A methionine, on a loop near the start of the target chain, is surrounded by leucines from our binder. The target is HigB1, a probable endoribonuclease of Mycobacterium tuberculosis, and the binder is a nanobody, numbered sequentially rather than by an antibody scheme. Nothing here is measured: every structure and every outcome is a prediction.

Target: MPPPDPAAMGTWKFFRASVDGRPVFKKEFDKLPDQARAALIVLMQRYLVGDLAAGSIKPIRGDILELRWHEANNHFRVLFFRWGQHPVALTAFYKNQQKTPKTKIETALDRQKIWKRAFGDTPPI

Starting binder: QLQLVESGGGLVQAGGSMRLSCAASRNISNYLVGWHRQAPGKQRELVAKILSGLTAYADSVKGRFTISRDNTKNTVYLQMNSLKVEDTAVYYCAALRMFGDTTYWGQGTQVTVSS

Modelled complex:
């Protein structure tokens, strides 16, 4: 049986350093305000269905993508990458400026490497 | 765990209509659910998907097929109108939690469109 089309149906994975690792991304995401979390979840849902508005995702560096939401001057971001059909959420944060901090980009790149080491360069199946 | 059972397939004339059902063994309101099909000798392809009222369709079925969900019955439907011979396939229901690790598949239901 051929594998499902990776672009067709995937699910969000949340970063952890190993199969039984601590829920690093979830802890960062849970620190965001309720409204930001709800809005980012809607954007994550729209990503999976393929129904995102222009400007909701921005390429950052290498394979790292940024899911973007803001309320007034408060900017909320999720950095992720495509792991086959699955988006892998690497870090979530608030910022009071539009430009993504270098330290967050470096964190995402490091976490991407850790994820691939722990779970493989591509998803199983 | 989660069990999915497709039903509603059968033989239909071209231009006809048919509704498929995907019954889940538990609540699936927070799942991404998709209908896939596989014709003989072809790769399995996504036909339609639904998550929380958001839907998407393959180009080949847009305007003819409608995916919908009844959460009170834990059931996802595929309404197929203006059926063509090329729609002949085994149709499969698949479900994933939005933040889960496992894809659940049904066993499939045959749809045959005759001219």

That methionine is target M9, met by binder L32, L46 and L96. The binder's CDR3 follows the same loop from T11 to F14, while CDR2 lies against a target helix around Q45 and V49. Each mutant is made from the best design so far, which we call the template.

## V33F and L54Q

For the complex, this mutant is predicted to reduce affinity greatly. Binder position 33 only grazes target M9, before and after. Binder Q54 gains a hydrogen bond to target D51 but gives up leucine's packing against Q45 and R46. That may be a poor trade, though either replacement could be responsible. We keep the starting template.

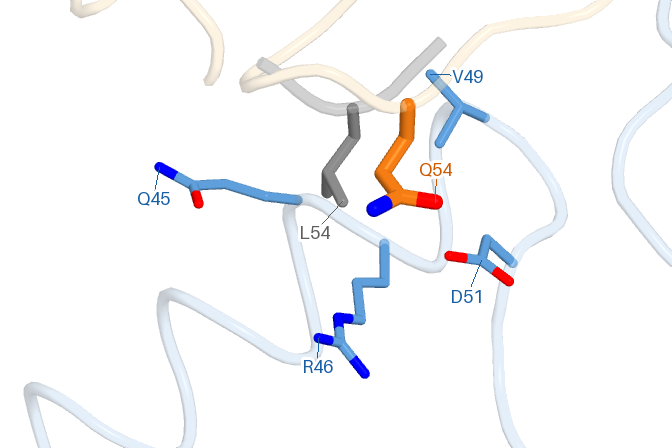
L54Q beside target Q45, R46, V49 and D51, with the old side chain gray, the new one orange and target residues blue. In every panel, a dashed line is a polar contact in that particular model; some don't hold up in repeat predictions, and the text doesn't count them.

## L54F and L96R

Against HigB1, this pair has essentially no predicted effect. Binder F54 reaches further along the helix, to target V42. Binder R96 bonds to the backbone of target M9 but brings its positive charge near target K13. Gains and costs may cancel, and the template stays.

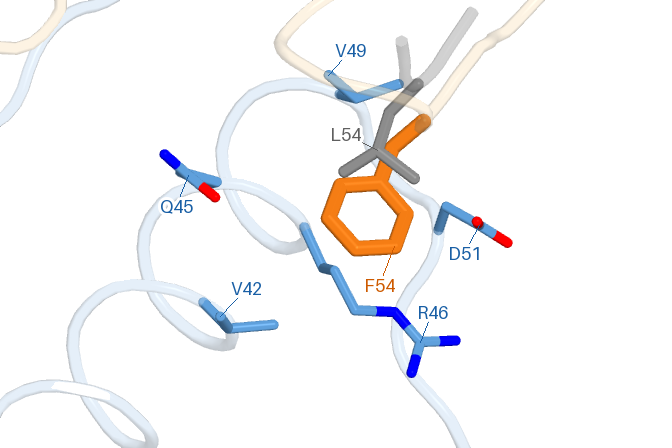
L54F with target V42, Q45, R46 and V49.

## L32R and L96Y

Together, these replacements appear to disfavor predicted binding heavily. Both binder leucines originally touch target M9, and without them the binder cannot be placed reliably. Perhaps the methionine needs their greasy surroundings, but we have no trustworthy new contacts to inspect. Neither is kept.

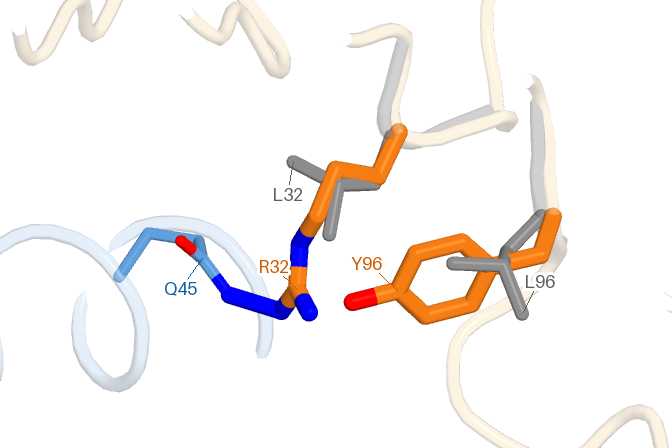
L32R and L96Y near target Q45, with the old binder laid onto the new pose.

## L54F and A56G

Predicted binding after these replacements is stronger. Binder F54 again adds target V42 while holding Q45 and R46, though positions 54 and 56 both largely release V49. The broad ring plausibly covers the helix better, but we cannot separate its effect from the glycine's. This is our new template.

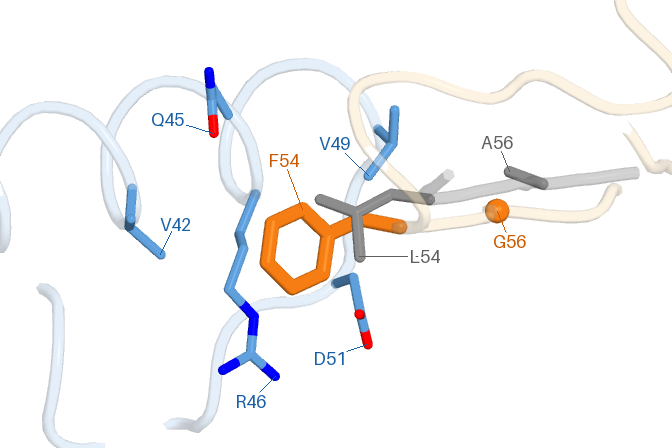
L54F and A56G with target V42, Q45, R46 and V49.

## K49W and A94F

In the modelled complex, this mutant sharply lowers affinity. Binder K49 had bonded to the backbone of target L48 and leaned on V49. Now the pose is different: W49 meets target A38 and V42, and binder position 94, once at the fringe of target M9, meets Q45. The added bulk may not fit the original arrangement. The template stands.

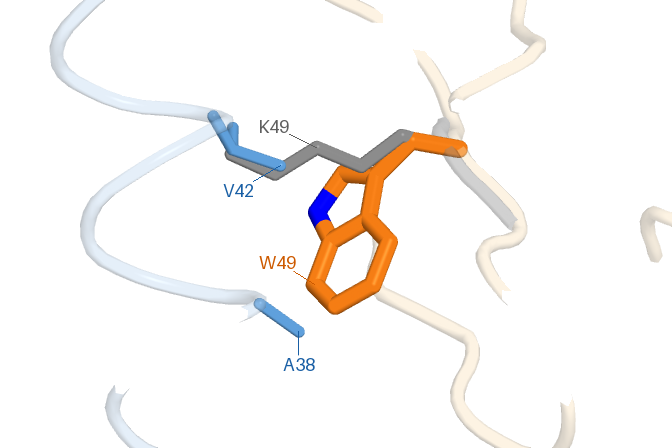
K49W with target A38 and V42, the old binder overlaid on the new pose.

## I50M and S52Y

The prediction for this pair is unfavorable. Binder position 50 hardly reaches target V49 either way. Binder Y52 rests against target Q45 where serine made a hydrogen bond, and binder M98 loses its backbone pairing with target W12. The new packing may not repay those bonds, so we keep neither replacement.

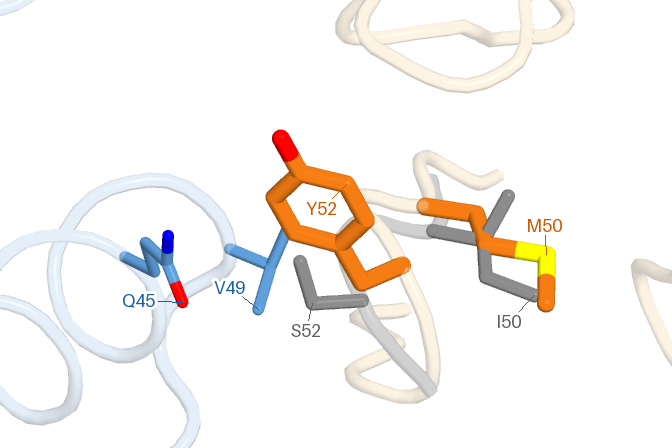
S52Y and I50M with target Q45 and V49.

## L96R and T103L

Taken together, these appear to favor binding in the model. Binder R96 keeps contact with target M9 and T11 and adds a hydrogen bond to the M9 backbone. Binder L103 settles against that methionine, where threonine had no steady contact. Arginine came earlier in a neutral pair, so the leucine or the changed template may matter. Both replacements go forward.

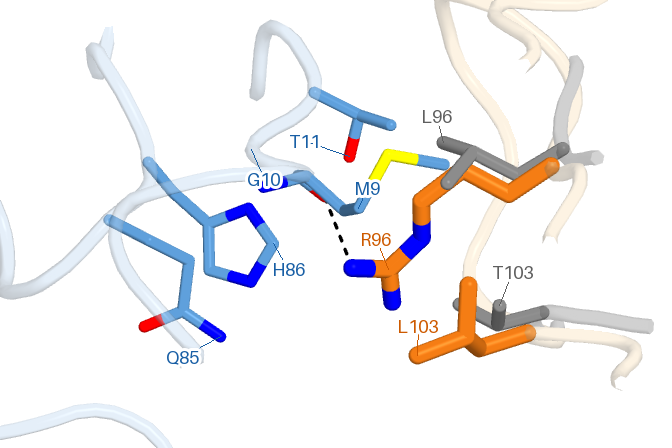
L96R and T103L with target M9, G10, T11 and H86.

## G56A and R97K

Computed binding after this pair is about the same. Binder A56 regains target V49, while position 97 remains marginal to target T11. Binder S52 loses its hydrogen bond to target Q45, perhaps offsetting the extra packing. The template is unchanged.

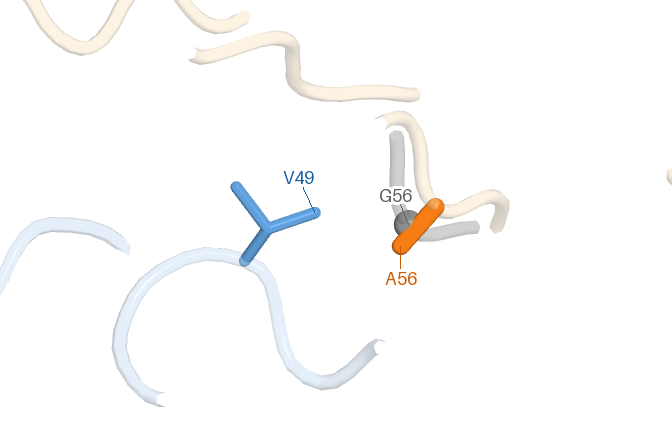
G56A beside target V49.

## M98K and G100L

For the bound nanobody, this mutant brings a large predicted loss of affinity. Binder M98 had paired with the backbone of target W12 and nestled against M44 and Q45, while binder G100 bonded to target T11. Their replacements scarcely touch the target. A charge in a packed spot and the loss of glycine's flexibility could each disrupt the loop. We discard both.

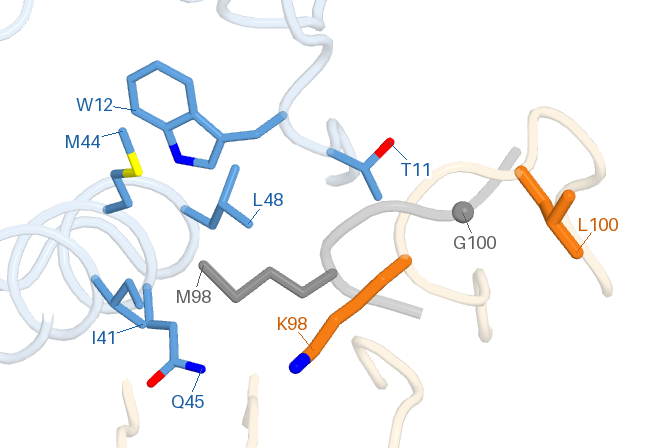
M98K and G100L with target T11, W12, M44 and Q45.

## S29A and R97K

On this target, the pair shows no appreciable computed effect. Binder position 29 has no steady contact before or after, and position 97 keeps its charge and only brushes target T11. That fits their peripheral locations, and we stay with the template.

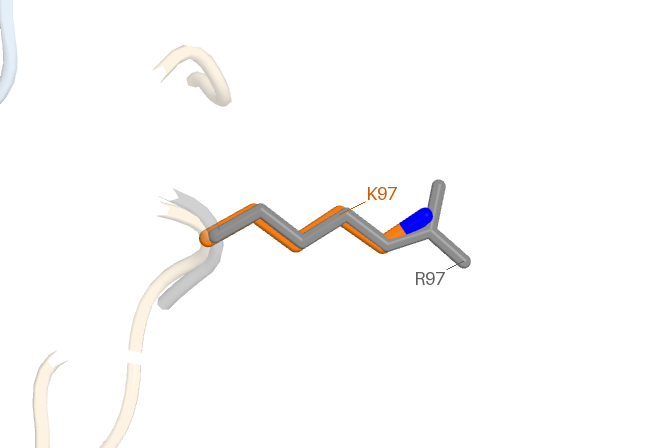
R97K, with no target residue close enough to draw.

## G56V and F99L

Jointly, these appear strongly to disfavor modelled binding. Binder V56 reaches target V49, and binder L99 retains target W12 and F14 while adding a backbone bond to T11. But binder F54 loses target V42 and Q45. Branched valine may displace CDR2, or leucine may replace an aromatic ring poorly. Neither goes forward.

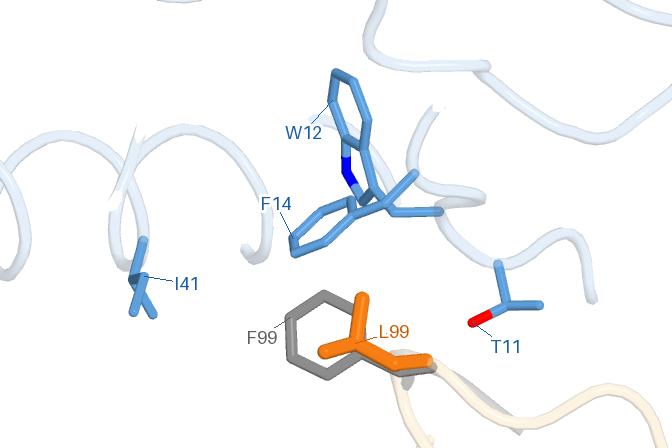
F99L with target T11, W12, F14 and I41.

## R97K and T102P

Binding after these replacements is predicted to be weaker. Neither binder position engages the target much, before or after, yet binder H36 loses target M9 and binder F54 loses target Q45. Since R97K also occurs in neutral mutants, we might suspect proline of constraining CDR3. The template holds.

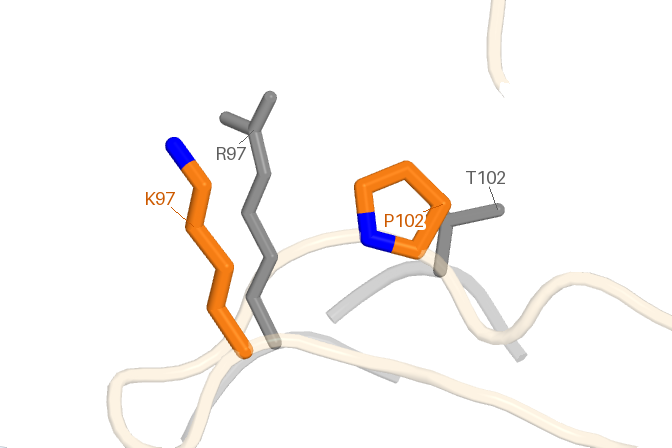
R97K and T102P, with no target residue within drawing range.

## F54L and R97G

In complex with HigB1, this mutant is expected to reduce affinity. Binder L54 no longer reaches target V42, consistent with a useful role for the ring. Position 97 stays peripheral, but glycine may loosen CDR3, where binder M98 loses its backbone bond to target W12. We retain the template.

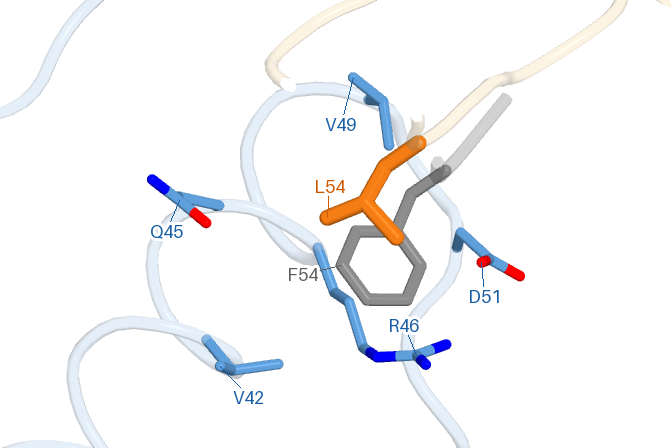
F54L with target V42, Q45, R46 and V49.

## S29A and G56A

The computed verdict on this pair is slightly favorable. Binder position 29 still makes no steady contact, while A56 and F54 both pick up target V49, and binder R96 forms a salt bridge with target D5. Each replacement was neutral alongside R97K, so the small gain is hard to assign. Both enter the template.

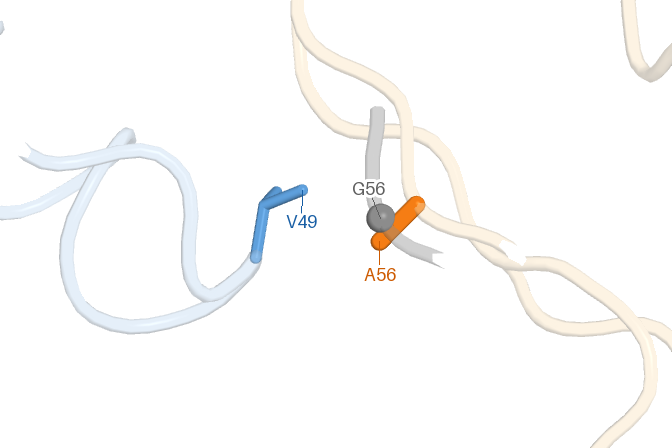
G56A next to target V49.

## F99M and G100Q

As a pair, these appear to disfavor predicted binding severely. Binder F99 had touched target W12, F14 and M44, whereas methionine keeps only F14. Binder Q100 keeps the backbone bond to target K13 but loses T11, and binder M98 unpairs from target W12. This turn seems to need its ring, its glycine or both. We keep the template.

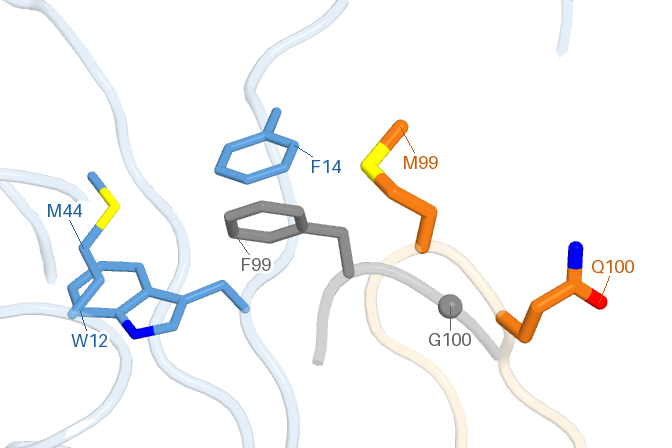
F99M and G100Q with target W12, F14 and M44.

## R96Y and D101Q

Modelled binding after these replacements is much weaker. The salt bridges from binder R96 to target D5 and from binder D101 to target K13 disappear. The pose shifts, with Y96 touching target T11 and L48 and bonding to the W12 backbone, while Q101 finds no steady partner. Lost charge pairing is a plausible cause, and neither is kept.

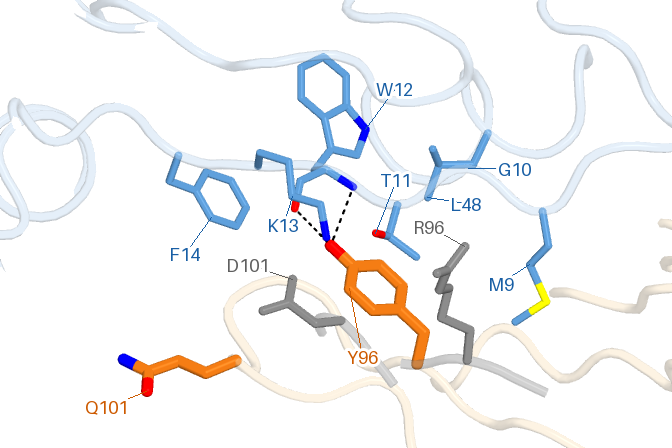
R96Y and D101Q with target M9, T11, W12, K13 and L48.

## What HigB1 wants from a binder

Our best design carries S29A, L54F, L96R and T103L, with position 56 back at alanine. It is predicted to bind far better than the start.

Final binder: QLQLVESGGGLVQAGGSMRLSCAASRNIANYLVGWHRQAPGKQRELVAKILSGFTAYADSVKGRFTISRDNTKNTVYLQMNSLKVEDTAVYYCAARRMFGDTLYWGQGTQVTVSS

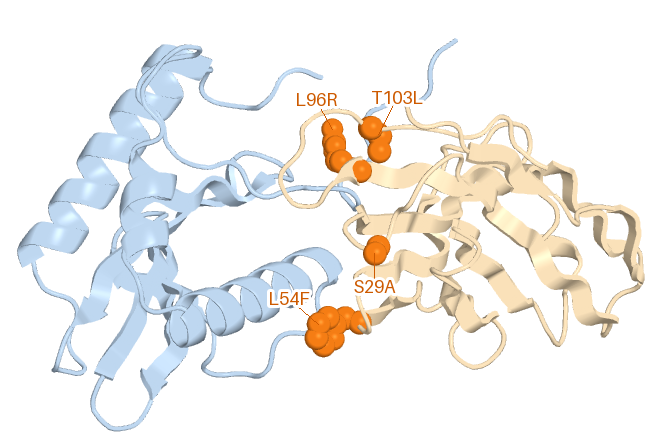
The final complex, with the target pale blue, the binder pale orange and side chains that differ from the start as orange spheres.

Because replacements come in pairs, our lessons about single positions are inferences. Around target M9, the predictions favor nonpolar company from binder L32 and L103. Along the target helix, they favor an aromatic ring at binder position 54, a small residue at 56, leucine at 51, and lysine at 49 to bond to the target backbone.

Along the target loop, they favor binder M98 paired with the backbone of target W12, binder F99 against target W12, F14 and M44, and glycine at binder position 100. Complementary charges flank that turn, with binder R96 facing target D5 and binder D101 facing target K13.

They argue against bulky rings at binder positions 49, 52 and 96, charge at 32 or 98, glutamine at 54, and proline at 102. Above all, they favor preserving the CDR3 turn while extending the packing on either side.